Mutating a minibinder against a bacterial plasmid stabilization system protein

Target, a bacterial plasmid stabilization system protein: MYNLIIRPRAEKHFAKLPQKLQERVLKGLRKLESDPFQAGLDIKKLAGTQRSYRLRISEIRVIYQLDTNSHQVSVEDIDFRRTTTY

Starting binder: MPSPAEQLAALREQIETARREIEAFIERYGGDPRRVREAERLLRRYAALLREAERRFPDSPEGSSLYRLNRLEFRRAARRLGLPEVARLLDQ

Folding the sequences together gives this model.
Amino acid sequence: MYNLIIRPRAEKHFAKLPQKLQERVLKGLRKLESDPFQAGLDIKKLAGTQRSYRLRISEIRVIYQLDTNSHQVSVEDIDFRRTTTY
Amino acid sequence: MPSPAEQLAALREQIETARREIEAFIERYGGDPRRVREAERLLRRYAALLREAERRFPDSPEGSSLYRLNRLEFRRAARRLGLPEVARLLDQ
């Protein structure tokens, strides 16, 4: 099980999401907390980074950093897909 | 006397139980105003457990993770149940 940290920017954006999207994002975040390597998660490693990943949930992207040594997931952003990298 | 790790595990179990009770309440009753007293009671117990986790394990990565995700769950649930003043109980 991983320790999940949610950065203030991500928390602020999450609060603006509609209730149904909030519910879906929370379910995805609990899956990351349980096992960020489990099958069925729509995850892509972000090019040019050491430890950054993107989890896609419907039209929402969750950007996080993964530290396997400390068993930590740091959620950096939660936002609609726009002009950000995949 | 239980160890800090055993105390954290027990508190995690209580928090998960409180969260699941609220989820089941929402699934069954939604935001029914006739049940607002029960909704508030469930939310206040959940908040109390989260405050306990924050106070007892402030420097623990596991403790910090435990209350941060659950704070988002709590705020969402309180808004869904029509209790915005309760949603602010965990605002600092």

All structures and changes in binding described here were computed, and none has been tested by experiment.

1. The first step applied p.Glu62Lys to the binder's third helix, where Glu62 grazed the target's Asn3. Computed binding was essentially unchanged. Lys62 packed on Asn3 and formed a hydrogen bond through its own backbone, but charge seemed to matter little here. The starting binder remained the parent sequence.

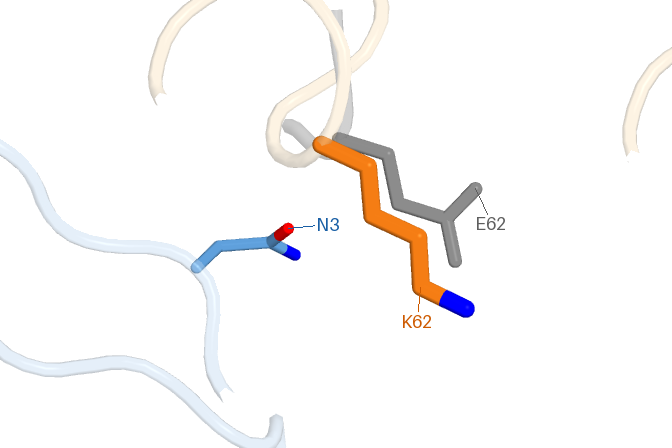
The p.Glu62Lys site beside target Asn3, with the old side chain gray, the new one orange and target residues blue. In every panel, a dashed line is a polar contact in that particular model; the text goes by what most predictions agree on, which may be fewer bonds.

2. The mutations p.Arg68Ile + p.Arg79Gln replaced two third-helix arginines that only brushed the target, Arg68 at Ile5 and Ile6, and Arg79 at Gln19. Computed binding went down sharply, and the pair was dropped. No reliable pose emerged. Such faint contacts did not explain the loss, and neither mutation could be blamed individually.

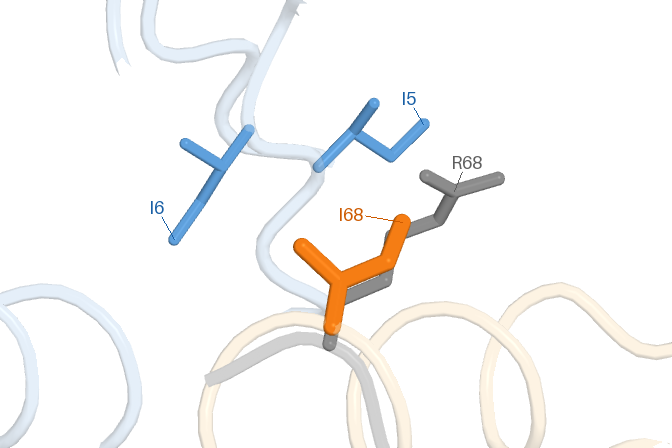
The p.Arg68Ile site with target Ile5 and Ile6.

3. Next came p.Glu73Leu. Binder Glu73, in the third helix, lay against target Leu26 and Arg30 and formed a salt bridge with the latter. Computed binding went far down, so Glu73 stayed. The model could not place the variant confidently, probably because leucine left Arg30 without its charged partner.

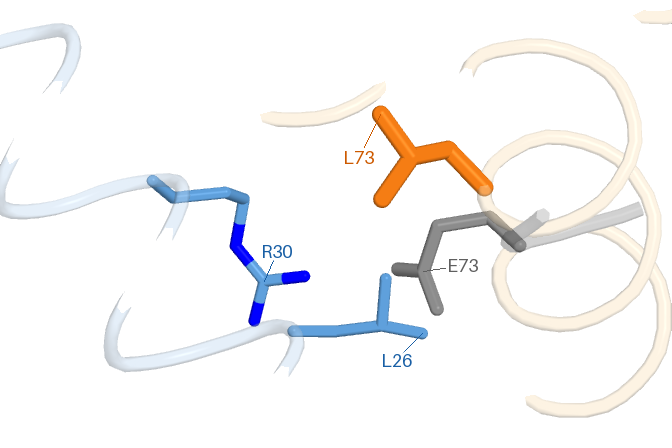
The p.Glu73Leu site with target Leu26 and Arg30.

4. In p.Arg12Met + p.Asn70Leu, first-helix Arg12 had scarcely reached target Met1, while third-helix Asn70 had hydrogen-bonded to target Arg30. Computed binding went down steeply, and both were discarded. The pose was uncertain. Losing a polar partner for Arg30 was a plausible cause, though the two mutations were not separated.

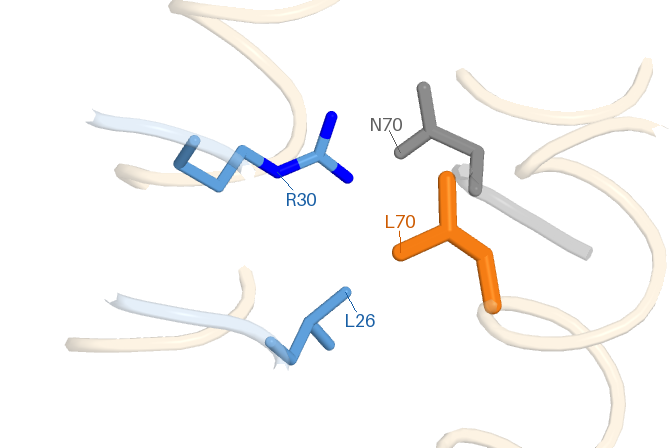
The p.Asn70Leu site with target Leu26 and Arg30.

5. The mutation p.Leu72Ala shortened a third-helix side chain that nestled against target Ile6, Glu11 and Phe14. This sent computed binding far down, and Leu72 was retained. No dependable pose was found; a methyl group was presumably too small to fill this largely hydrophobic patch.

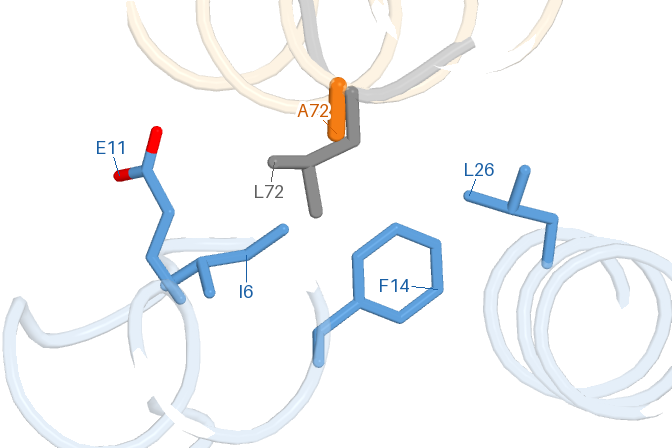
The p.Leu72Ala variant overlaid on the parent's pose, with target Ile6, Glu11, Phe14 and Leu26.

6. With p.Leu72Ile, the same leucine on target Ile6, Glu11 and Phe14 was exchanged for its isomer. Computed binding went down heavily, and the parent sequence stood. Again the placement was unreliable. Isoleucine branches closer to the backbone, so the two substitutions together suggested that the patch needed leucine's shape as well as its bulk.

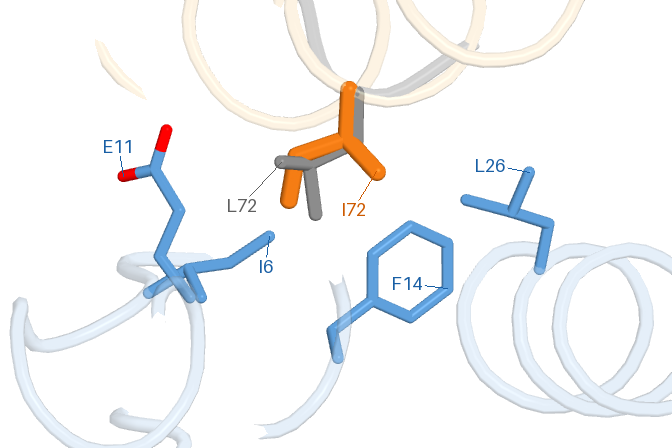
The p.Leu72Ile variant overlaid on the parent's pose, with target Ile6, Glu11, Phe14 and Leu26.

7. This step tested p.Arg76Tyr in the third helix. Arg76 had several hydrogen bonds with target Gln19, packed on Gln22, Glu23 and Leu26, and formed a salt bridge with Glu23. Computed binding went up greatly, and the variant became the parent sequence. Tyr76 packed on all four residues without those polar bonds. A broad, rigid ring probably covered this helical surface better than a flexible charged chain.

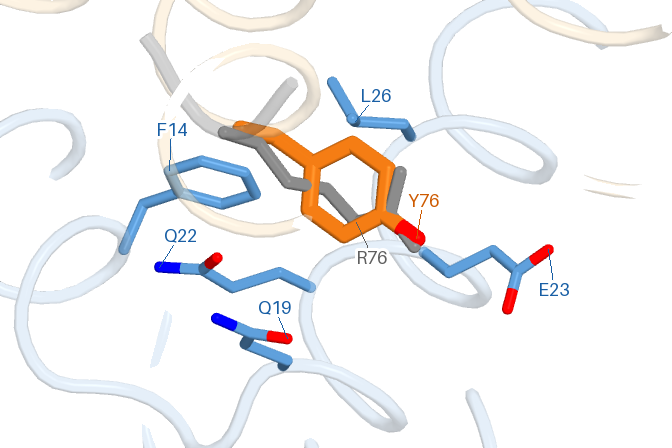
The p.Arg76Tyr site with target Phe14, Gln19, Gln22, Glu23 and Leu26.

8. The mutation p.Ser65Asn enlarged a third-helix serine that rested on target Asn3 and hydrogen-bonded to the backbone of Leu4. Computed binding went down, and Ser65 was kept. Asn65 held no lasting contact with the target, which suggested that a larger polar group could not stand in for the hydroxyl so near the strand.

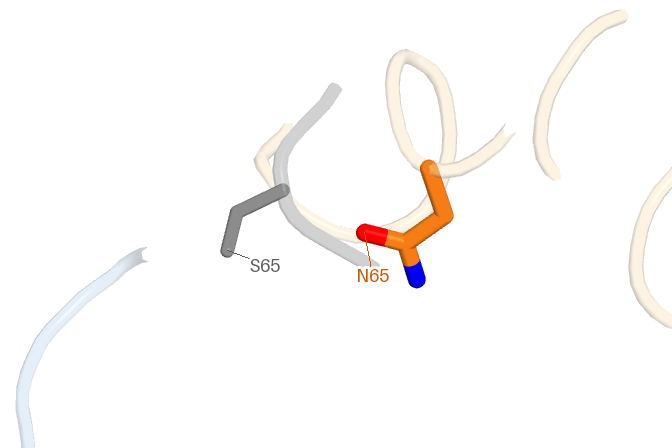
The p.Ser65Asn site, with the earlier binder overlaid on the new pose and no target residue near enough to draw.

9. The mutation p.Arg68Gln changed an arginine that had no steady target contact in the parent sequence. Computed binding went up, and Gln68 was carried forward. It packed on target Ile5 and Ile6 and hydrogen-bonded to the Ile6 backbone. The shorter polar side chain apparently suited the strand's exposed edge, a bond that the isoleucine of step 2 could not have offered.

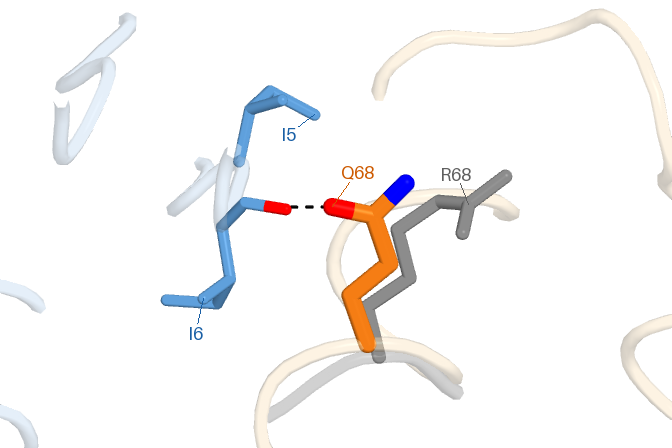
The p.Arg68Gln site with target Ile5 and Ile6.

10. For p.Ser65Leu, the outgoing serine hydrogen-bonded to target Asn3 and packed on Asn3 and Leu4. Down went computed binding, and the mutation was set aside. Like asparagine, leucine made no stable target contact, again pointing to a site suited to a small hydroxyl-bearing residue.

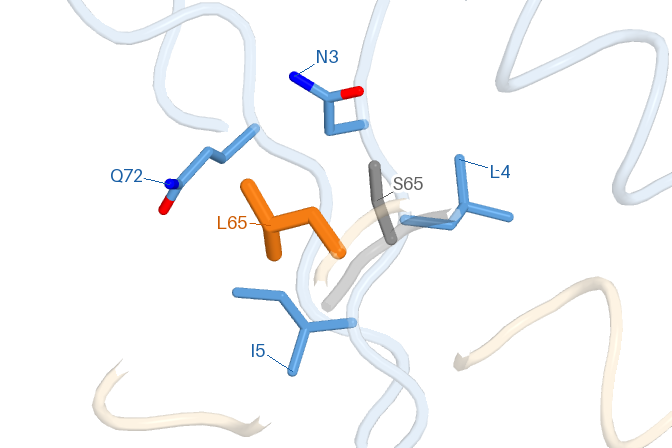
The p.Ser65Leu site with target Asn3, Leu4, Ile5 and Gln72.

11. The mutation p.Gln68Glu put a charge on the residue that lay along target Ile5 and Ile6 and bonded to the Ile6 backbone. Computed binding held about level, so Gln68 stayed. Glu68 preserved those contacts, although binder Ser65 stopped packing on target Leu4. Length and hydrogen bonding, perhaps through the side-chain oxygen both residues share, seemed to matter more than charge.

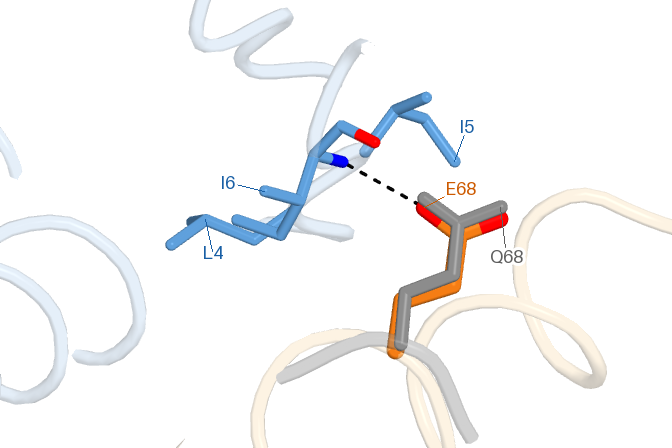
The p.Gln68Glu site with target Leu4, Ile5 and Ile6.

12. In p.Asn70Glu, an acid replaced the asparagine that hydrogen-bonded to target Arg30. Computed binding went down, leaving the parent sequence in place. Yet Glu70 formed a salt bridge with Arg30, and binder Glu73 gained packing on it. These contacts did not explain the decline; possibly a second acid so close to Glu73 cost more than it returned.

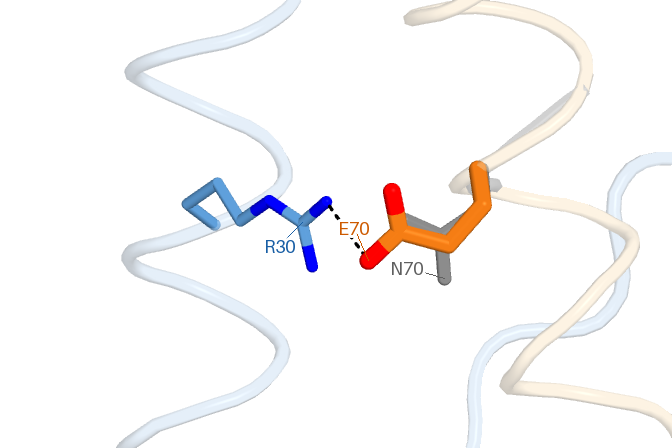
The p.Asn70Glu site with target Arg30.

13. The mutation p.Arg79Lys swapped one basic residue for another where Arg79 just reached target Gln19. Computed binding hardly moved, and Arg79 was retained. Lys79 only skimmed target Ala15 and Gln19, consistent with a position at the rim of the interface.

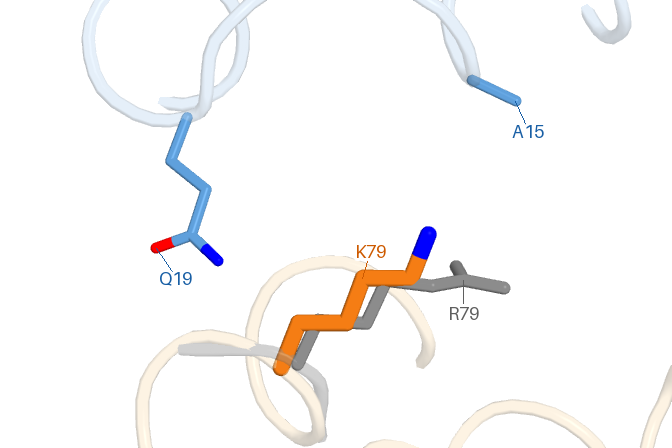
The p.Arg79Lys site with target Ala15 and Gln19.

14. This step combined p.Glu62Asp + p.Tyr76Asp. Glu62 had grazed target Asn3, while Tyr76 had covered target Gln19, Gln22, Glu23 and Leu26. Computed binding went down sharply, and neither was kept. Asp62 hydrogen-bonded to Asn3, but Asp76 packed only on Leu26 and sat near the like-charged Glu23. Binder Gln68 lost its packing on target Ile5 and Ile6, and binder Leu72 traded Ile6 for Leu26; binder Arg80 met target Glu23. Ring loss and repulsion were likely causes, though neither mutation was tried alone.

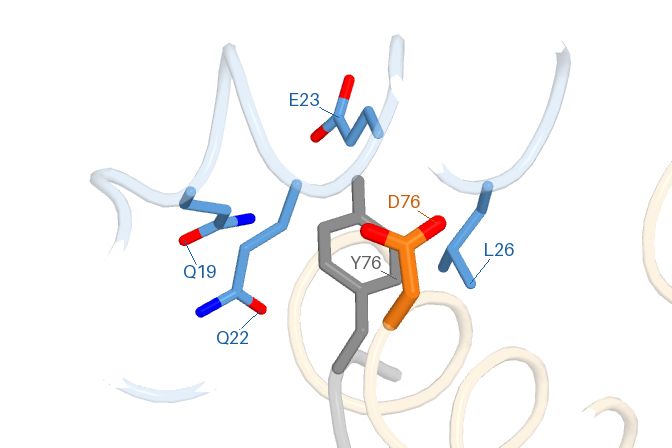
The p.Tyr76Asp site with target Gln19, Gln22, Glu23 and Leu26.

15. The pair p.Pro61Val + p.Leu69Phe altered two third-helix residues. Pro61 had lightly touched target Asn3, Ile5 and Gln72, and Leu69 had packed on target Leu29 and Arg30. Computed binding went up, giving a new parent sequence. Val61 packed on Asn3 and Gln72, while Phe69 added target Leu4 and Glu33 to leucine's contacts. The wider nonpolar coverage may have outweighed packing lost from binder Ser65 to target Leu4 and from binder Gln68 to target Ile5, but the credit could not be divided.

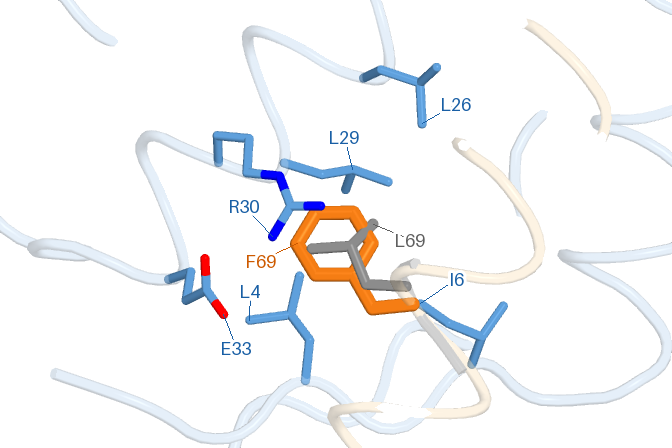
The p.Leu69Phe site with target Leu4, Ile6, Leu26, Leu29, Arg30 and Glu33.

16. With p.Ser65Pro, proline replaced the serine that touched target Asn3 and bonded to the Leu4 backbone. Computed binding went far down, so Ser65 remained. Pro65 packed on Asn3 and Leu4 without the hydrogen bond; binder Gln68 lost packing on target Ile6, and binder Leu72 gained target Leu26. As with asparagine and leucine, the missing hydroxyl probably mattered, and proline may also have strained the helix.

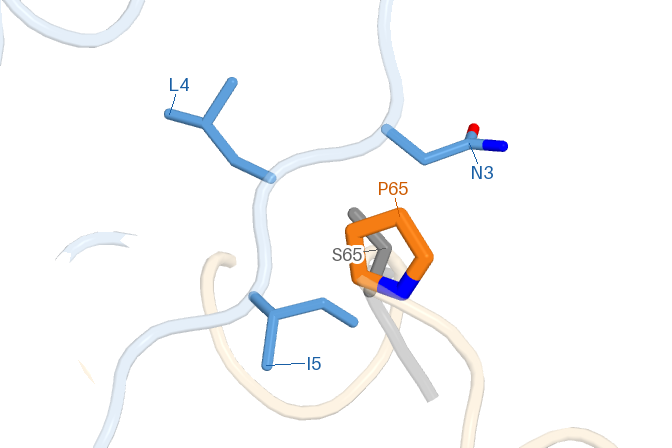
The p.Ser65Pro site with target Asn3, Leu4 and Ile5.

17. The mutation p.Phe69Met removed the ring that lay on target Leu4, Leu29, Arg30 and Glu33. Computed binding stayed about the same, and Phe69 was kept. Met69 touched only Leu29 and Arg30, while binder Leu72 picked up target Leu26. The ring's extra reach therefore appeared dispensable.

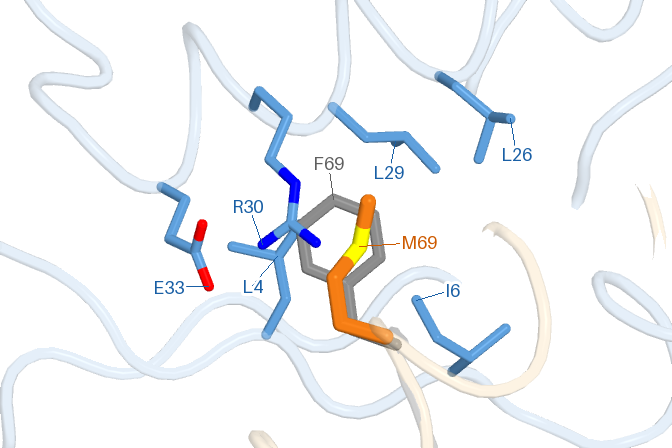
The p.Phe69Met site with target Leu4, Ile6, Leu26, Leu29, Arg30 and Glu33.

The best design came from step 15 and carried p.Pro61Val + p.Arg68Gln + p.Leu69Phe + p.Arg76Tyr. Its computed binding was far above that of the starting binder, and its interface was modeled with confidence.

Final binder: MPSPAEQLAALREQIETARREIEAFIERYGGDPRRVREAERLLRRYAALLREAERRFPDSVEGSSLYQFNRLEFRYAARRLGLPEVARLLDQ

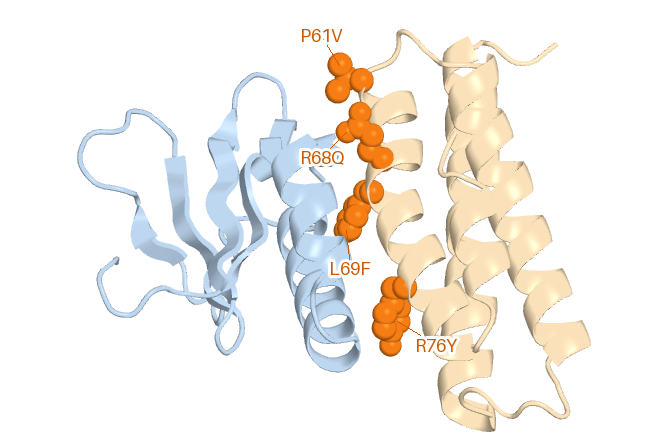
The final complex, with the target pale blue, the binder pale orange and the side chains that differ from the start as orange spheres.

The predictions favored a binder whose third helix spanned the target's N-terminal strand and neighboring helices. Its packing core was leucine at 72 on target Ile6, Glu11 and Phe14, tyrosine at 76 on the surface from target Gln19 to Leu26, and phenylalanine or methionine at 69 on target Leu29 and Arg30. The strand's backbone was best met by serine at 65 and glutamine or glutamate at 68, with Val61, adopted only alongside Phe69, packing nearby. Target Arg30 was best served by the binder's Asn70 and Glu73, while binder Arg71 and Arg75 formed salt bridges with target Glu11 but were never varied.

The predictions argued against shrinking or rebranching Leu72, placing bulkier residues or proline at 65, and making 73 nonpolar or 70 acidic. Isoleucine at 68, leucine at 70 and aspartate at 76 were also suspect, though each was seen only within a pair. Lysine at 62 or 79 made little difference, and an added salt bridge did not by itself mean better computed binding.